Biochemist: The target is UPF0102 protein A2243_00370, from an unclassified member of Candidatus Omnitrophota, and the binder is a nanobody.

The target sequence, possibly a single domain: MTFQRKKLGKEGEEAAVKFLVSNGYKIIKKNFRNYLGEIDIIAEDKDTICFVEVKTRSSDQYDSPFEAVSPKKQVKITRVAVSYLQSIDKMEAKARFDVIGIDYEKEGKERISIVKDAFEAQY

The starting nanobody: QVQLQESGGGLVEAGGSLRLSCLGSGLFSSLFLVGWFRQAPGKEREFVASIALYIRFKNYADSVKGRFTISRDNAKNTVYLQMSSLKPEDTAVYYCAGITLDENSVWGQGTQVTVSS

The two are predicted to dock like this:
């Protein structure tokens, strides 16, 4: 069993949830898991179900939270998302992926941003 | 069980356009992802593009970005590949493939696309 990196999920999840709610989203589920994998947050933006991936960087990290999610990870997350829609009989619902980036600055200040519809390929 | 059938292949001059269709029958709703792959003579089959059937997701190979567009019409159980600015190196047999949540794949028989110089 691989050590899980859920520490990021607790603090990052709370910050992401607060950001989503302040932007008019309604939270449906946090830390969704099934036999296919995990989704950090499932939320609703108006009439659309949003599967949210949260990427964070500590105040000492150089990596940008806006680095693209790899194609393989995108397919894995898509499979989990569709299985969720199937389990709640909502295969006809509008659904998309959003990515939240969280940069933790020094002194605990955070900078949060969102890329809506992040898995609809850009040409 | 689900079956996929490609159509729309043919001969086209370089710079031209062509639209491929992938028609699903049977348990088409069992698929979550449909993709296009191609195989040129003497080469390995390579990924071209994919689209999810129930959620907004698309992916393209670098070699076709900006020239090809994948789309779907769920009411018609059809996935399309709009190909523009075609080049001779796009010449291949194009295959439609679908994938279930349990990673079982279904393949069509392929349609030939030939791009003349």
């Amino acid at each position: 069993m691989t050590f899980q990196r859920k520490k990021l999920g607790k603090e990052g999840e709370e910050a992401a949830v607060k950001f989503l709610v302040s932007n008019g989203y309604k939270i449906i589920k946090k830390n969704f898991r099934n036999y296919l994998g995990e989704i950090d947050i499932i939320a609703e933006d108006k009439d659309t179900i949003c599967f949210v991936e949260v990427k964070t960087r500590s105040s000492d990290q150089y990596d940008s939270p806006f680095e693209a999610v790899s194609p393989k990870k995108q397919v894995k997350i898509t499979r989990v998302a569709v299985s969720y829609l199937q389990s709640i009989d909502k295969m006809e619902a509008k659904a998309r992926f959003d990515v939240i980036g969280i940069d933790y600055e020094k002194e605990g200040k955070e900078r949060i941003s969102i890329v809506k519809d992040a898995f609809e390929a850009q040409y | 069980q689900v079956q996929l059938q490609e159509s729309g292949g043919g001969l086209v001059e370089a710079g031209g356009s062509l639209r491929l269709s992938c028609l699903g029958s049977g348990l088409f709703s069992s698929l979550f992802l449909v993709g296009w792959f191609r195989q040129a003579p003497g080469k390995e089959r390579e990924f071209v593009a994919s689209i999810a059937l129930y959620i907004r997701f698309k992916n393209y190979a670098d070699s076709v970005k900006g020239r090809f567009t994948i789309s779907r019409d769920n009411a018609k159980n059809t996935v399309y590949l709009q190909m523009s600015s075609l080049k001779p190196e796009d010449t291949a047999v194009y295959y439609c493939a679908g994938i279930t949540l349990d990673e079982n794949s279904v393949w069509g028989q392929g349609t030939q696309v030939t791009v003349s110089s």

What is the site like?

Structural biologist: The nanobody covers a target helix bearing Arg79 and Val82, plus neighboring loops and hydrophobic strand residues such as Ala95 and Phe97. Numbering is sequential along each chain, not an antibody scheme. All structures and binding outcomes here are computed predictions, not measurements.

Biochemist: The start is our running best. In CDR2, Tyr54 rests on target Val82 and Met91, while Arg56 forms salt bridges with target Asp117 and Glu120. Is Y54W/R56K predicted to hold on as well?

Structural biologist: No, far less well, and no reliable pose emerges. Lysine keeps the charge, so side-chain size or geometry may be the problem.

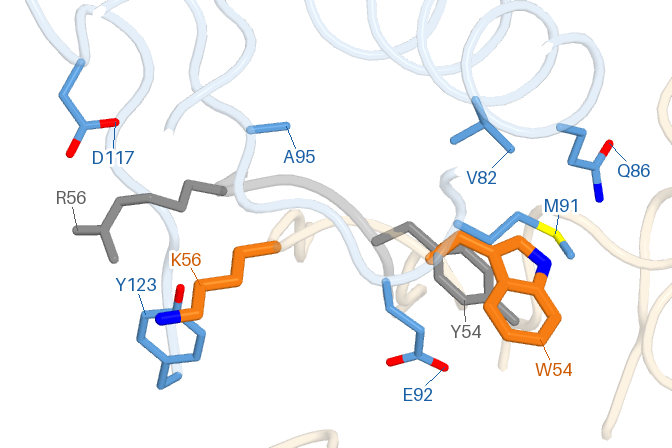
Y54W/R56K near target Val82, Met91 and Asp117, with old side chains gray, new ones orange and target residues blue. Throughout, dashed lines are the polar contacts of just the one model drawn; the text counts only contacts that most of the models share.

Biochemist: Binder Ile55 nestles against target Phe51, Ala95, Arg96 and Phe97, beside Arg56's salt bridges. True or false: I55N/R56Y would favor predicted binding.

Structural biologist: False; it would strongly disfavor it. The binder's placement becomes uncertain, plausibly because a hydrophobic contact turns polar and a charge disappears.

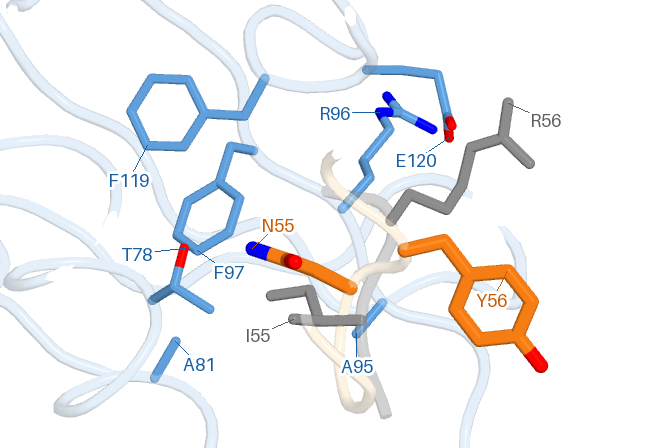
I55N/R56Y overlaid on the earlier pose, with target Ala95, Phe97 and Glu120.

Biochemist: Binder Phe57 touches target Gln74, Val75, Thr78 and Phe119; binder Asn59 grazes target Pro71. Does F57W/N59F retain, exceed or fall short of the running best's predicted binding?

Structural biologist: It falls far short. The pose shifts, with the tryptophan reaching target Phe51 and Phe97 and the phenylalanine meeting Gln74 and Phe119. Binder Ile55 loses some strand contacts, so the larger rings may displace useful packing.

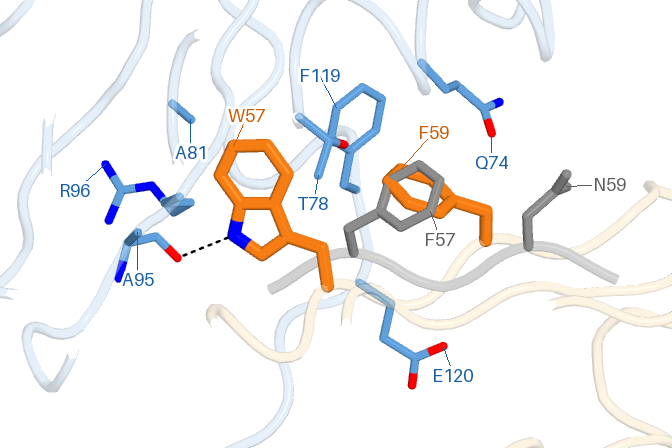
F57W/N59F with target Gln74, Thr78, Ala95 and Phe119.

Biochemist: I55M/F57V/N59Y changes those same two residues, plus Ile55 on the target's strands. Is it expected to hold on as well?

Structural biologist: No, much less well. Without a dependable pose, the contacts cannot tell us which substitution is responsible.

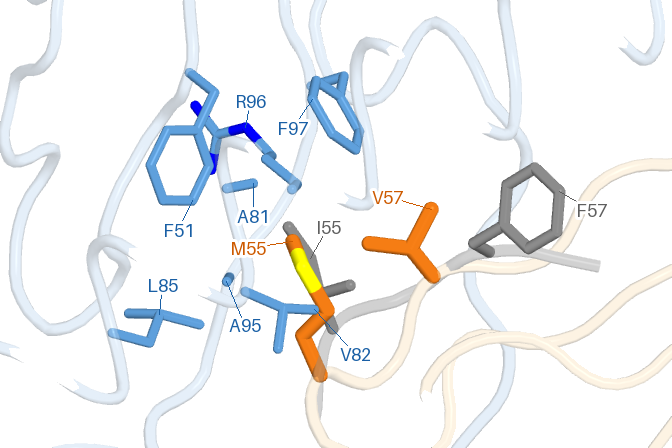
I55M/F57V with target Phe51, Leu85 and Phe97.

Biochemist: Binder Tyr54 lies on target Val82 and Met91, and Asp102 in CDR3 brushes target Tyr35. True or false: Y54W/D102T would improve modeled binding.

Structural biologist: False; it is far worse, with no settled pose. Both mutants containing Trp54 fare badly, hinting that the indole is too bulky, though neither isolates it.

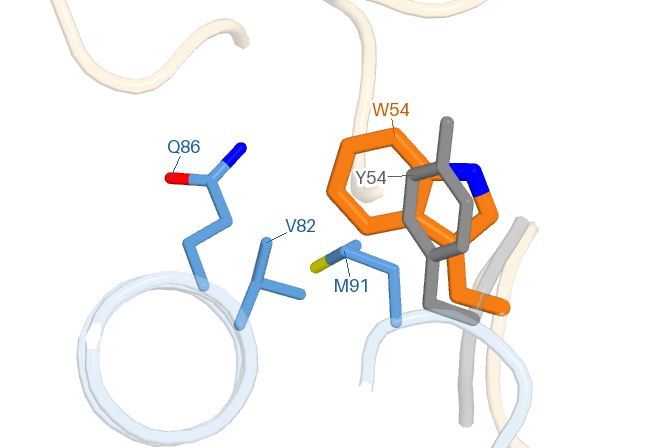
Y54W with target Val82, Gln86 and Met91.

Biochemist: Y54P/E103D replaces that tyrosine and shortens binder Glu103, which pairs with target Arg79. Does predicted binding match, exceed or trail the running best?

Structural biologist: It trails by a wide margin, and the pose is unresolved. Proline removes the ring and constrains the backbone, which could distort CDR2.

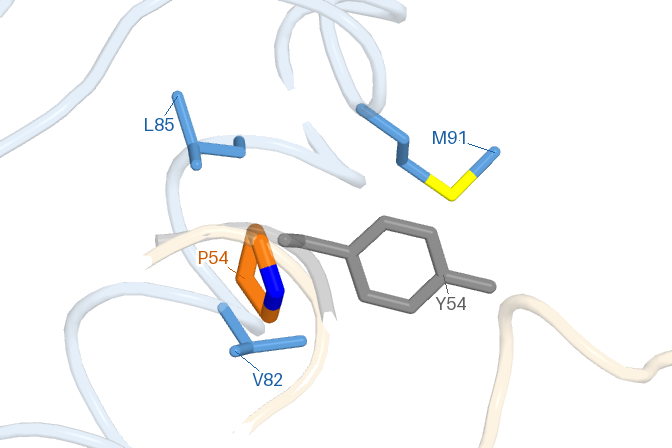
Y54P with target Val82, Leu85 and Met91.

Biochemist: Binder Phe57 leans on the target helix and Phe119, whereas binder Ser105 has no stable contact. Does F57G/S105V still hold on as well in the prediction?

Structural biologist: Yes, and even better, so it becomes the running best. Neither new residue makes a steady contact, but the pose shifts. Binder Ser29 and Ser30 gain backbone hydrogen bonds to target Gln86, and binder Phe32 trades target Thr78 and Arg79 for Tyr123. Removing the ring may let the nanobody resettle, although Val105 could contribute.

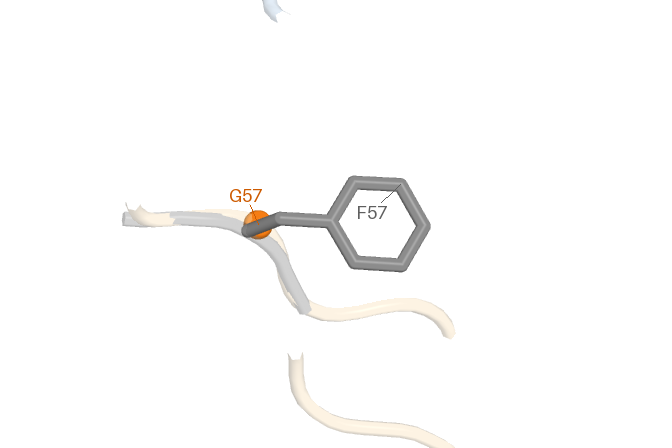
F57G, with the old binder overlaid on the new pose and no target residue close enough to draw.

Biochemist: Binder Tyr54 now touches target Val82, Leu85, Gln86, Lys90 and Met91. Binder Leu31 skims Gln86, and Glu103 still pairs with target Arg79. True or false: L31F/Y54P/E103S would favor predicted binding.

Structural biologist: False; it drops sharply, leaving no credible pose. Losing both broad ring packing and a salt bridge is a likely cause.

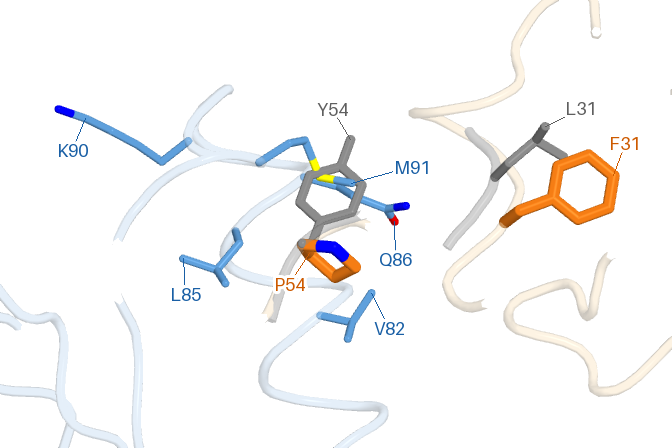
L31F/Y54P with target Val82, Gln86 and Met91.

Biochemist: L31V/Y54E/I55P alters Leu31 and Tyr54 again, plus Ile55, now against target Val82, Leu85, Ala95, Phe97 and Ala121, with a backbone hydrogen bond to Tyr123. Does computed binding hold, rise or fall?

Structural biologist: It falls steeply, and placement is unreliable. Glutamate brings charge to a largely hydrophobic patch, and proline may disrupt that backbone bond.

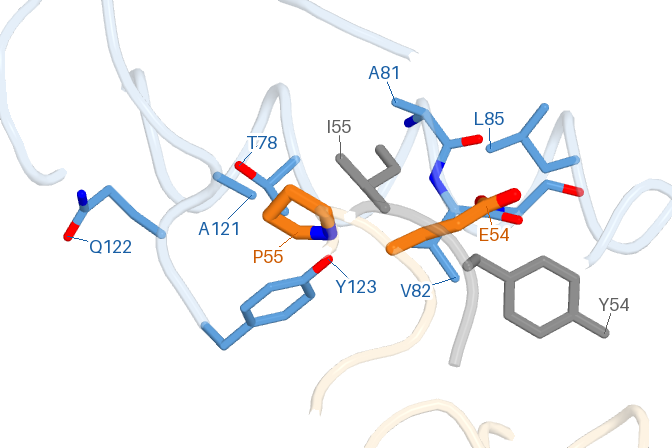
Y54E/I55P overlaid on the earlier pose, with target Val82, Leu85 and Tyr123.

Biochemist: Binder Ala52 sits against target Tyr123, with Ile55 in that hydrophobic patch. Is A52G/I55M predicted to hold on as well?

Structural biologist: Yes, about as well, so the running best stays. Glycine hardly reaches Tyr123, while methionine contacts target Phe51, Leu85, Ala95, Arg96 and Phe97 and keeps the backbone bond. A flexible nonpolar chain seems acceptable here.

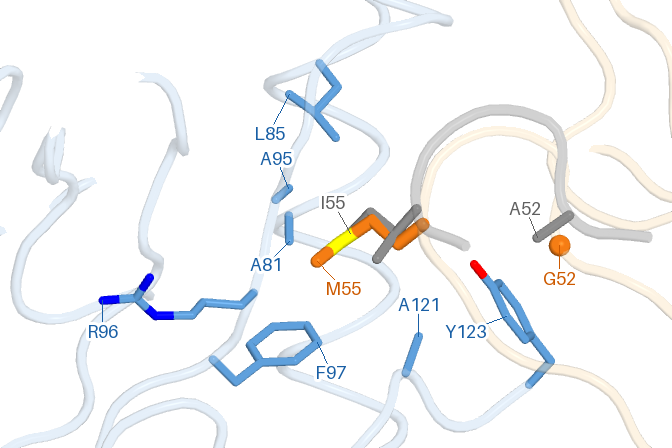
A52G/I55M with target Leu85, Phe97 and Tyr123.

Biochemist: At those same two contacts, true or false: A52W/I55W would strengthen modeled binding.

Structural biologist: False; it weakens greatly, with no convincing pose. Two indoles probably need more room than this surface offers.

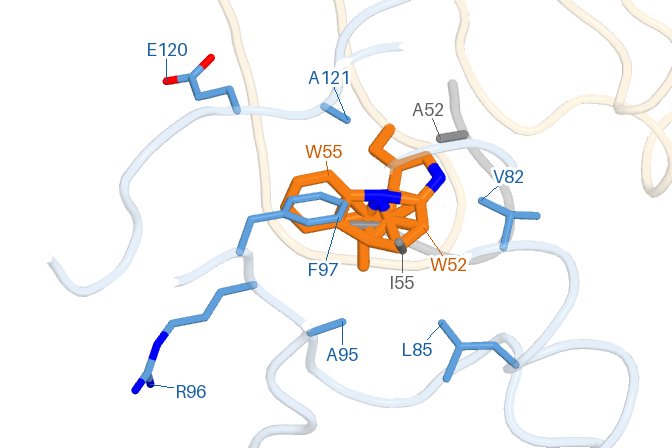
A52W/I55W with target Val82, Leu85 and Phe97.

Biochemist: I55L/I99K changes Ile55 in the same patch and Ile99 in CDR3, which has no lasting target contact. Does it retain, exceed or fall short of the running best's predicted binding?

Structural biologist: It exceeds it, and both substitutions carry forward. Leucine fits against target Leu85, Phe97 and Ala121, and binder Tyr54 gains a backbone hydrogen bond to target Tyr123. The lysine finds no steady partner. Leucine's branching may suit the patch better, but its effect isn't isolated.

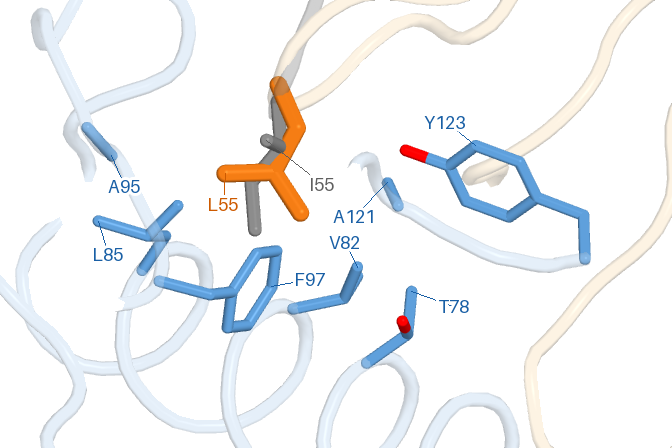
I55L with target Leu85, Phe97, Ala121 and Tyr123.

Biochemist: Binder Arg56 forms a salt bridge with target Asp117, and binder Asp102 hydrogen-bonds to target Tyr35. Is R56G/D102S expected to hold on as well?

Structural biologist: Yes, roughly as well; the running best is unchanged. Serine only grazes Tyr35, but glycine makes a backbone hydrogen bond to target Tyr123, and binder Leu55 reaches target Val82. Gains and losses may cancel.

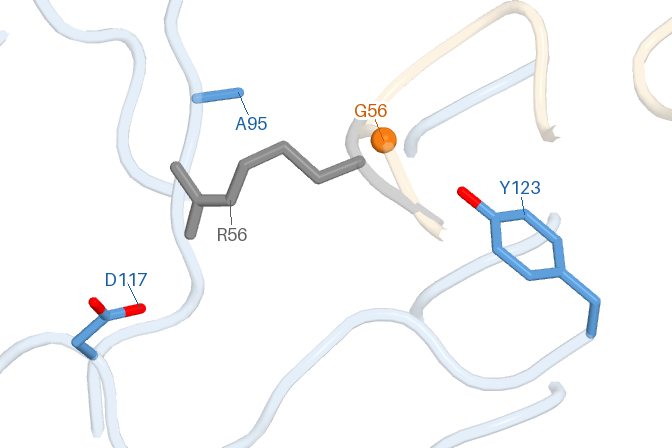
R56G with target Ala95, Asp117 and Tyr123.

Biochemist: Binder Leu55 occupies the target's Phe97 patch, and binder Leu101 lies against target Leu36, Arg79, Val82 and Ser83. True or false: L55H/L101S would favor predicted binding.

Structural biologist: False; it would heavily disfavor it, and no clear pose remains. Making both leucines polar probably undermines two hydrophobic anchors at once.

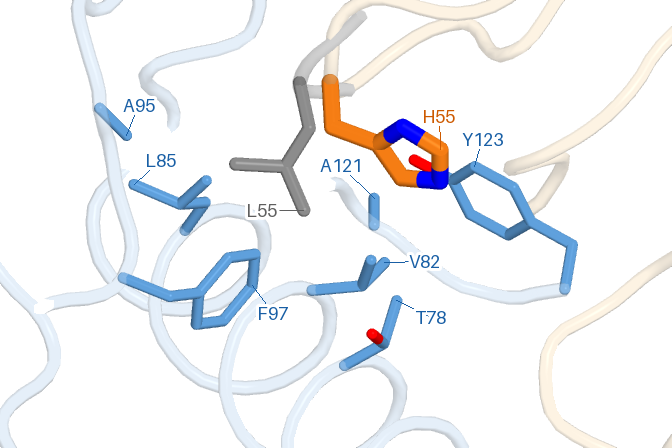
L55H overlaid on the earlier pose, with target Leu85, Phe97 and Ala121.

Biochemist: S30Y/L55Y changes Leu55 again, along with Ser30, whose backbone bonds to target Gln86. Does modeled binding match, exceed or trail the running best?

Structural biologist: It trails badly, without a trustworthy pose. Tyrosine may crowd the patch at binder position 55, consistent with the other rings tried there, though Tyr30 could also hurt.

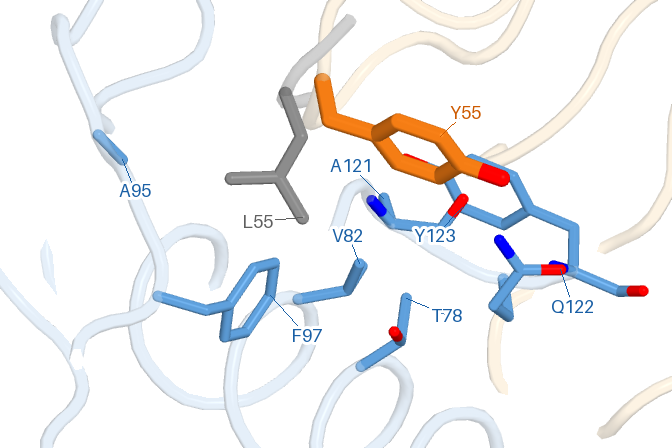
L55Y overlaid on the earlier pose, with target Val82, Phe97 and Tyr123.

Biochemist: Binder Leu53 touches target Met91, and binder Leu101 spans the target helix and Leu36. Is L53Y/L101E predicted to hold on as well?

Structural biologist: No, far less well. The nanobody adopts a different pose, where the tyrosine has no stable contact and the glutamate meets target Ser70, Pro71 and Lys72. A charge is probably unwelcome where Leu101 normally sits.

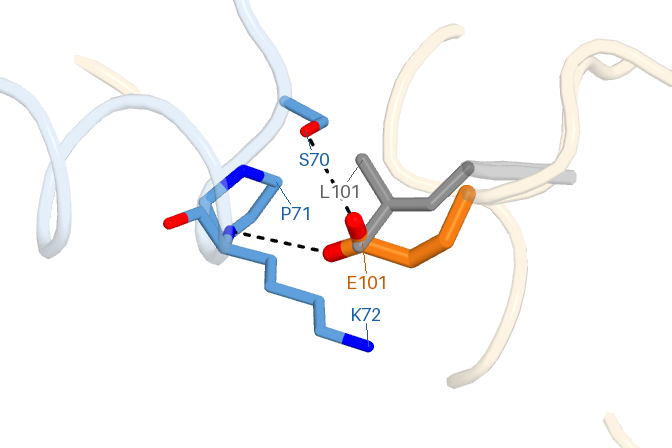
L101E with target Ser70, Pro71 and Lys72, the old binder overlaid on the new pose.

Biochemist: Take that same Leu101 contact and Glu103's salt bridge to target Arg79. True or false: L101I/E103Q would improve computed binding.

Structural biologist: False; it is worse. Isoleucine keeps target Leu36, Arg79 and Val82 but loses Ser83, while glutamine scarcely contacts Arg79. The missing charge pair is a plausible cause, possibly alongside altered packing.

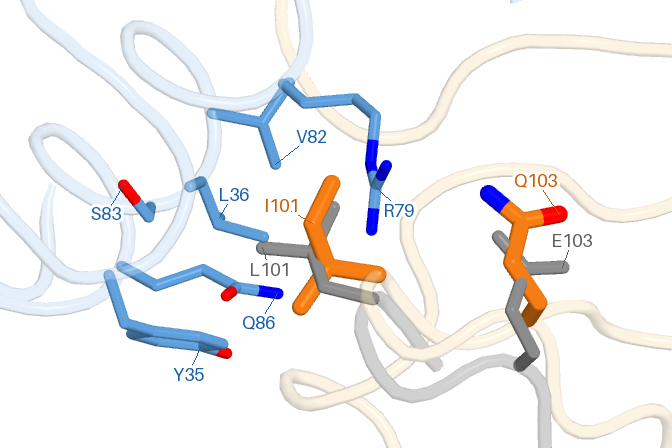
L101I/E103Q with target Leu36, Arg79, Val82 and Ser83.

Biochemist: Binder Ala52 touches target Tyr123, while binder Arg56 and Glu103 pair with target Asp117 and Arg79, respectively. Does A52G/R56G/E103D retain, exceed or fall short of the running best's predicted binding?

Structural biologist: It exceeds it and becomes the running best. Aspartate keeps the Arg79 salt bridge. Binder Gly52 only brushes Tyr123, and Gly56 takes over from Tyr54 in making a backbone bond to it. Binder Leu55 adds target Ala81 and Val82, and framework Asn74 hydrogen-bonds to target Met91's backbone. Smaller residues may allow closer seating. Each glycine also appears in a roughly neutral mutant, so no single substitution can take the credit.

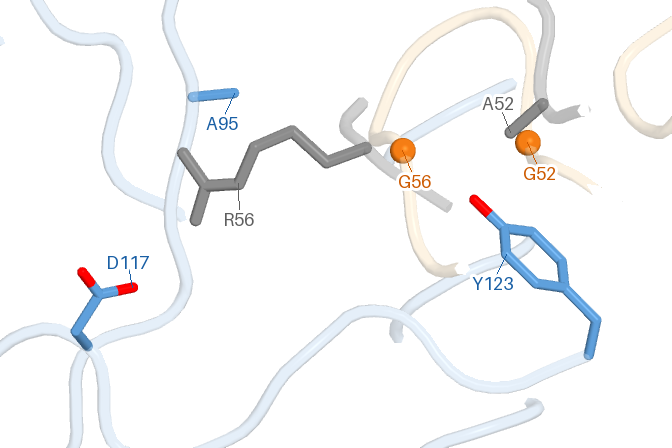
A52G/R56G with target Ala95, Asp117 and Tyr123.

Biochemist: In CDR1, Phe32 touches target Val82 and Tyr123, and Leu33 also touches Tyr123. Binder Tyr54 still spans the target helix, Lys90 and Met91. Is F32G/L33V/Y54F expected to hold on as well?

Structural biologist: No, much less well. Binder Val33 and Phe54 keep their predecessors' partners, but Gly32 nearly loses both of its own. Elsewhere, binder Phe28 leaves target Met91, and binder Leu101 loses a backbone bond to target Arg79. Removing the Phe32 ring is the likeliest cause, though it isn't tested alone.

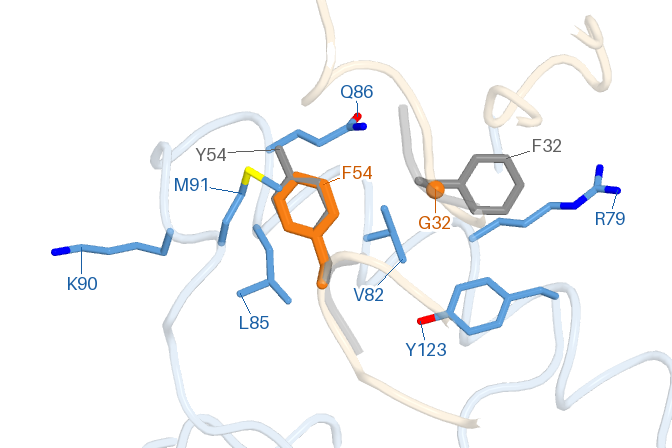
F32G/Y54F with target Val82, Leu85, Met91 and Tyr123.

Biochemist: Which design comes out best overall?

Structural biologist: The one carrying A52G/I55L/R56G/F57G/I99K/E103D/S105V. Its predicted binding is far better than the start's, and its interface is modeled with confidence.

Its sequence: QVQLQESGGGLVEAGGSLRLSCLGSGLFSSLFLVGWFRQAPGKEREFVASIGLYLGGKNYADSVKGRFTISRDNAKNTVYLQMSSLKPEDTAVYYCAGKTLDDNVVWGQGTQVTVSS

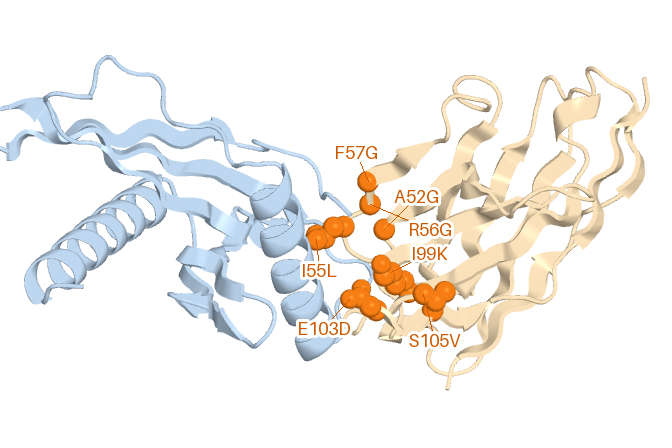
The final complex, with the target pale blue, the binder pale orange and side chains that differ from the start as orange spheres.

Biochemist: So what does this target want from a binder?

Structural biologist: The predictions favor a hydrophobic center of well-fitted side chains. Binder position 55 suits an aliphatic residue such as leucine, against target Leu85, Phe97 and Ala121. Binder Tyr54 lays a ring across the helix and target Met91, binder Phe32 bridges target Val82 and Tyr123, and binder Leu101 covers target Leu36 and the helix.

Around that center, they favor an acidic residue at binder 103 facing target Arg79, and backbone hydrogen bonds from binder 29 and 30 to target Gln86. Glycines at binder 52, 56 and 57 appear to help CDR2 settle, even at the cost of its original packing and salt bridges. Binder Val105 and Lys99 have no demonstrated benefit of their own, and that lysine ends up near the like-charged target Arg79.

The predictions disfavor mutants with tryptophan, proline or glutamate at binder 54, rings or polar residues at 55, polar or charged residues at 101, no ring at 32, or no charge at 103. Because every mutant combines substitutions, each of these preferences remains an inference.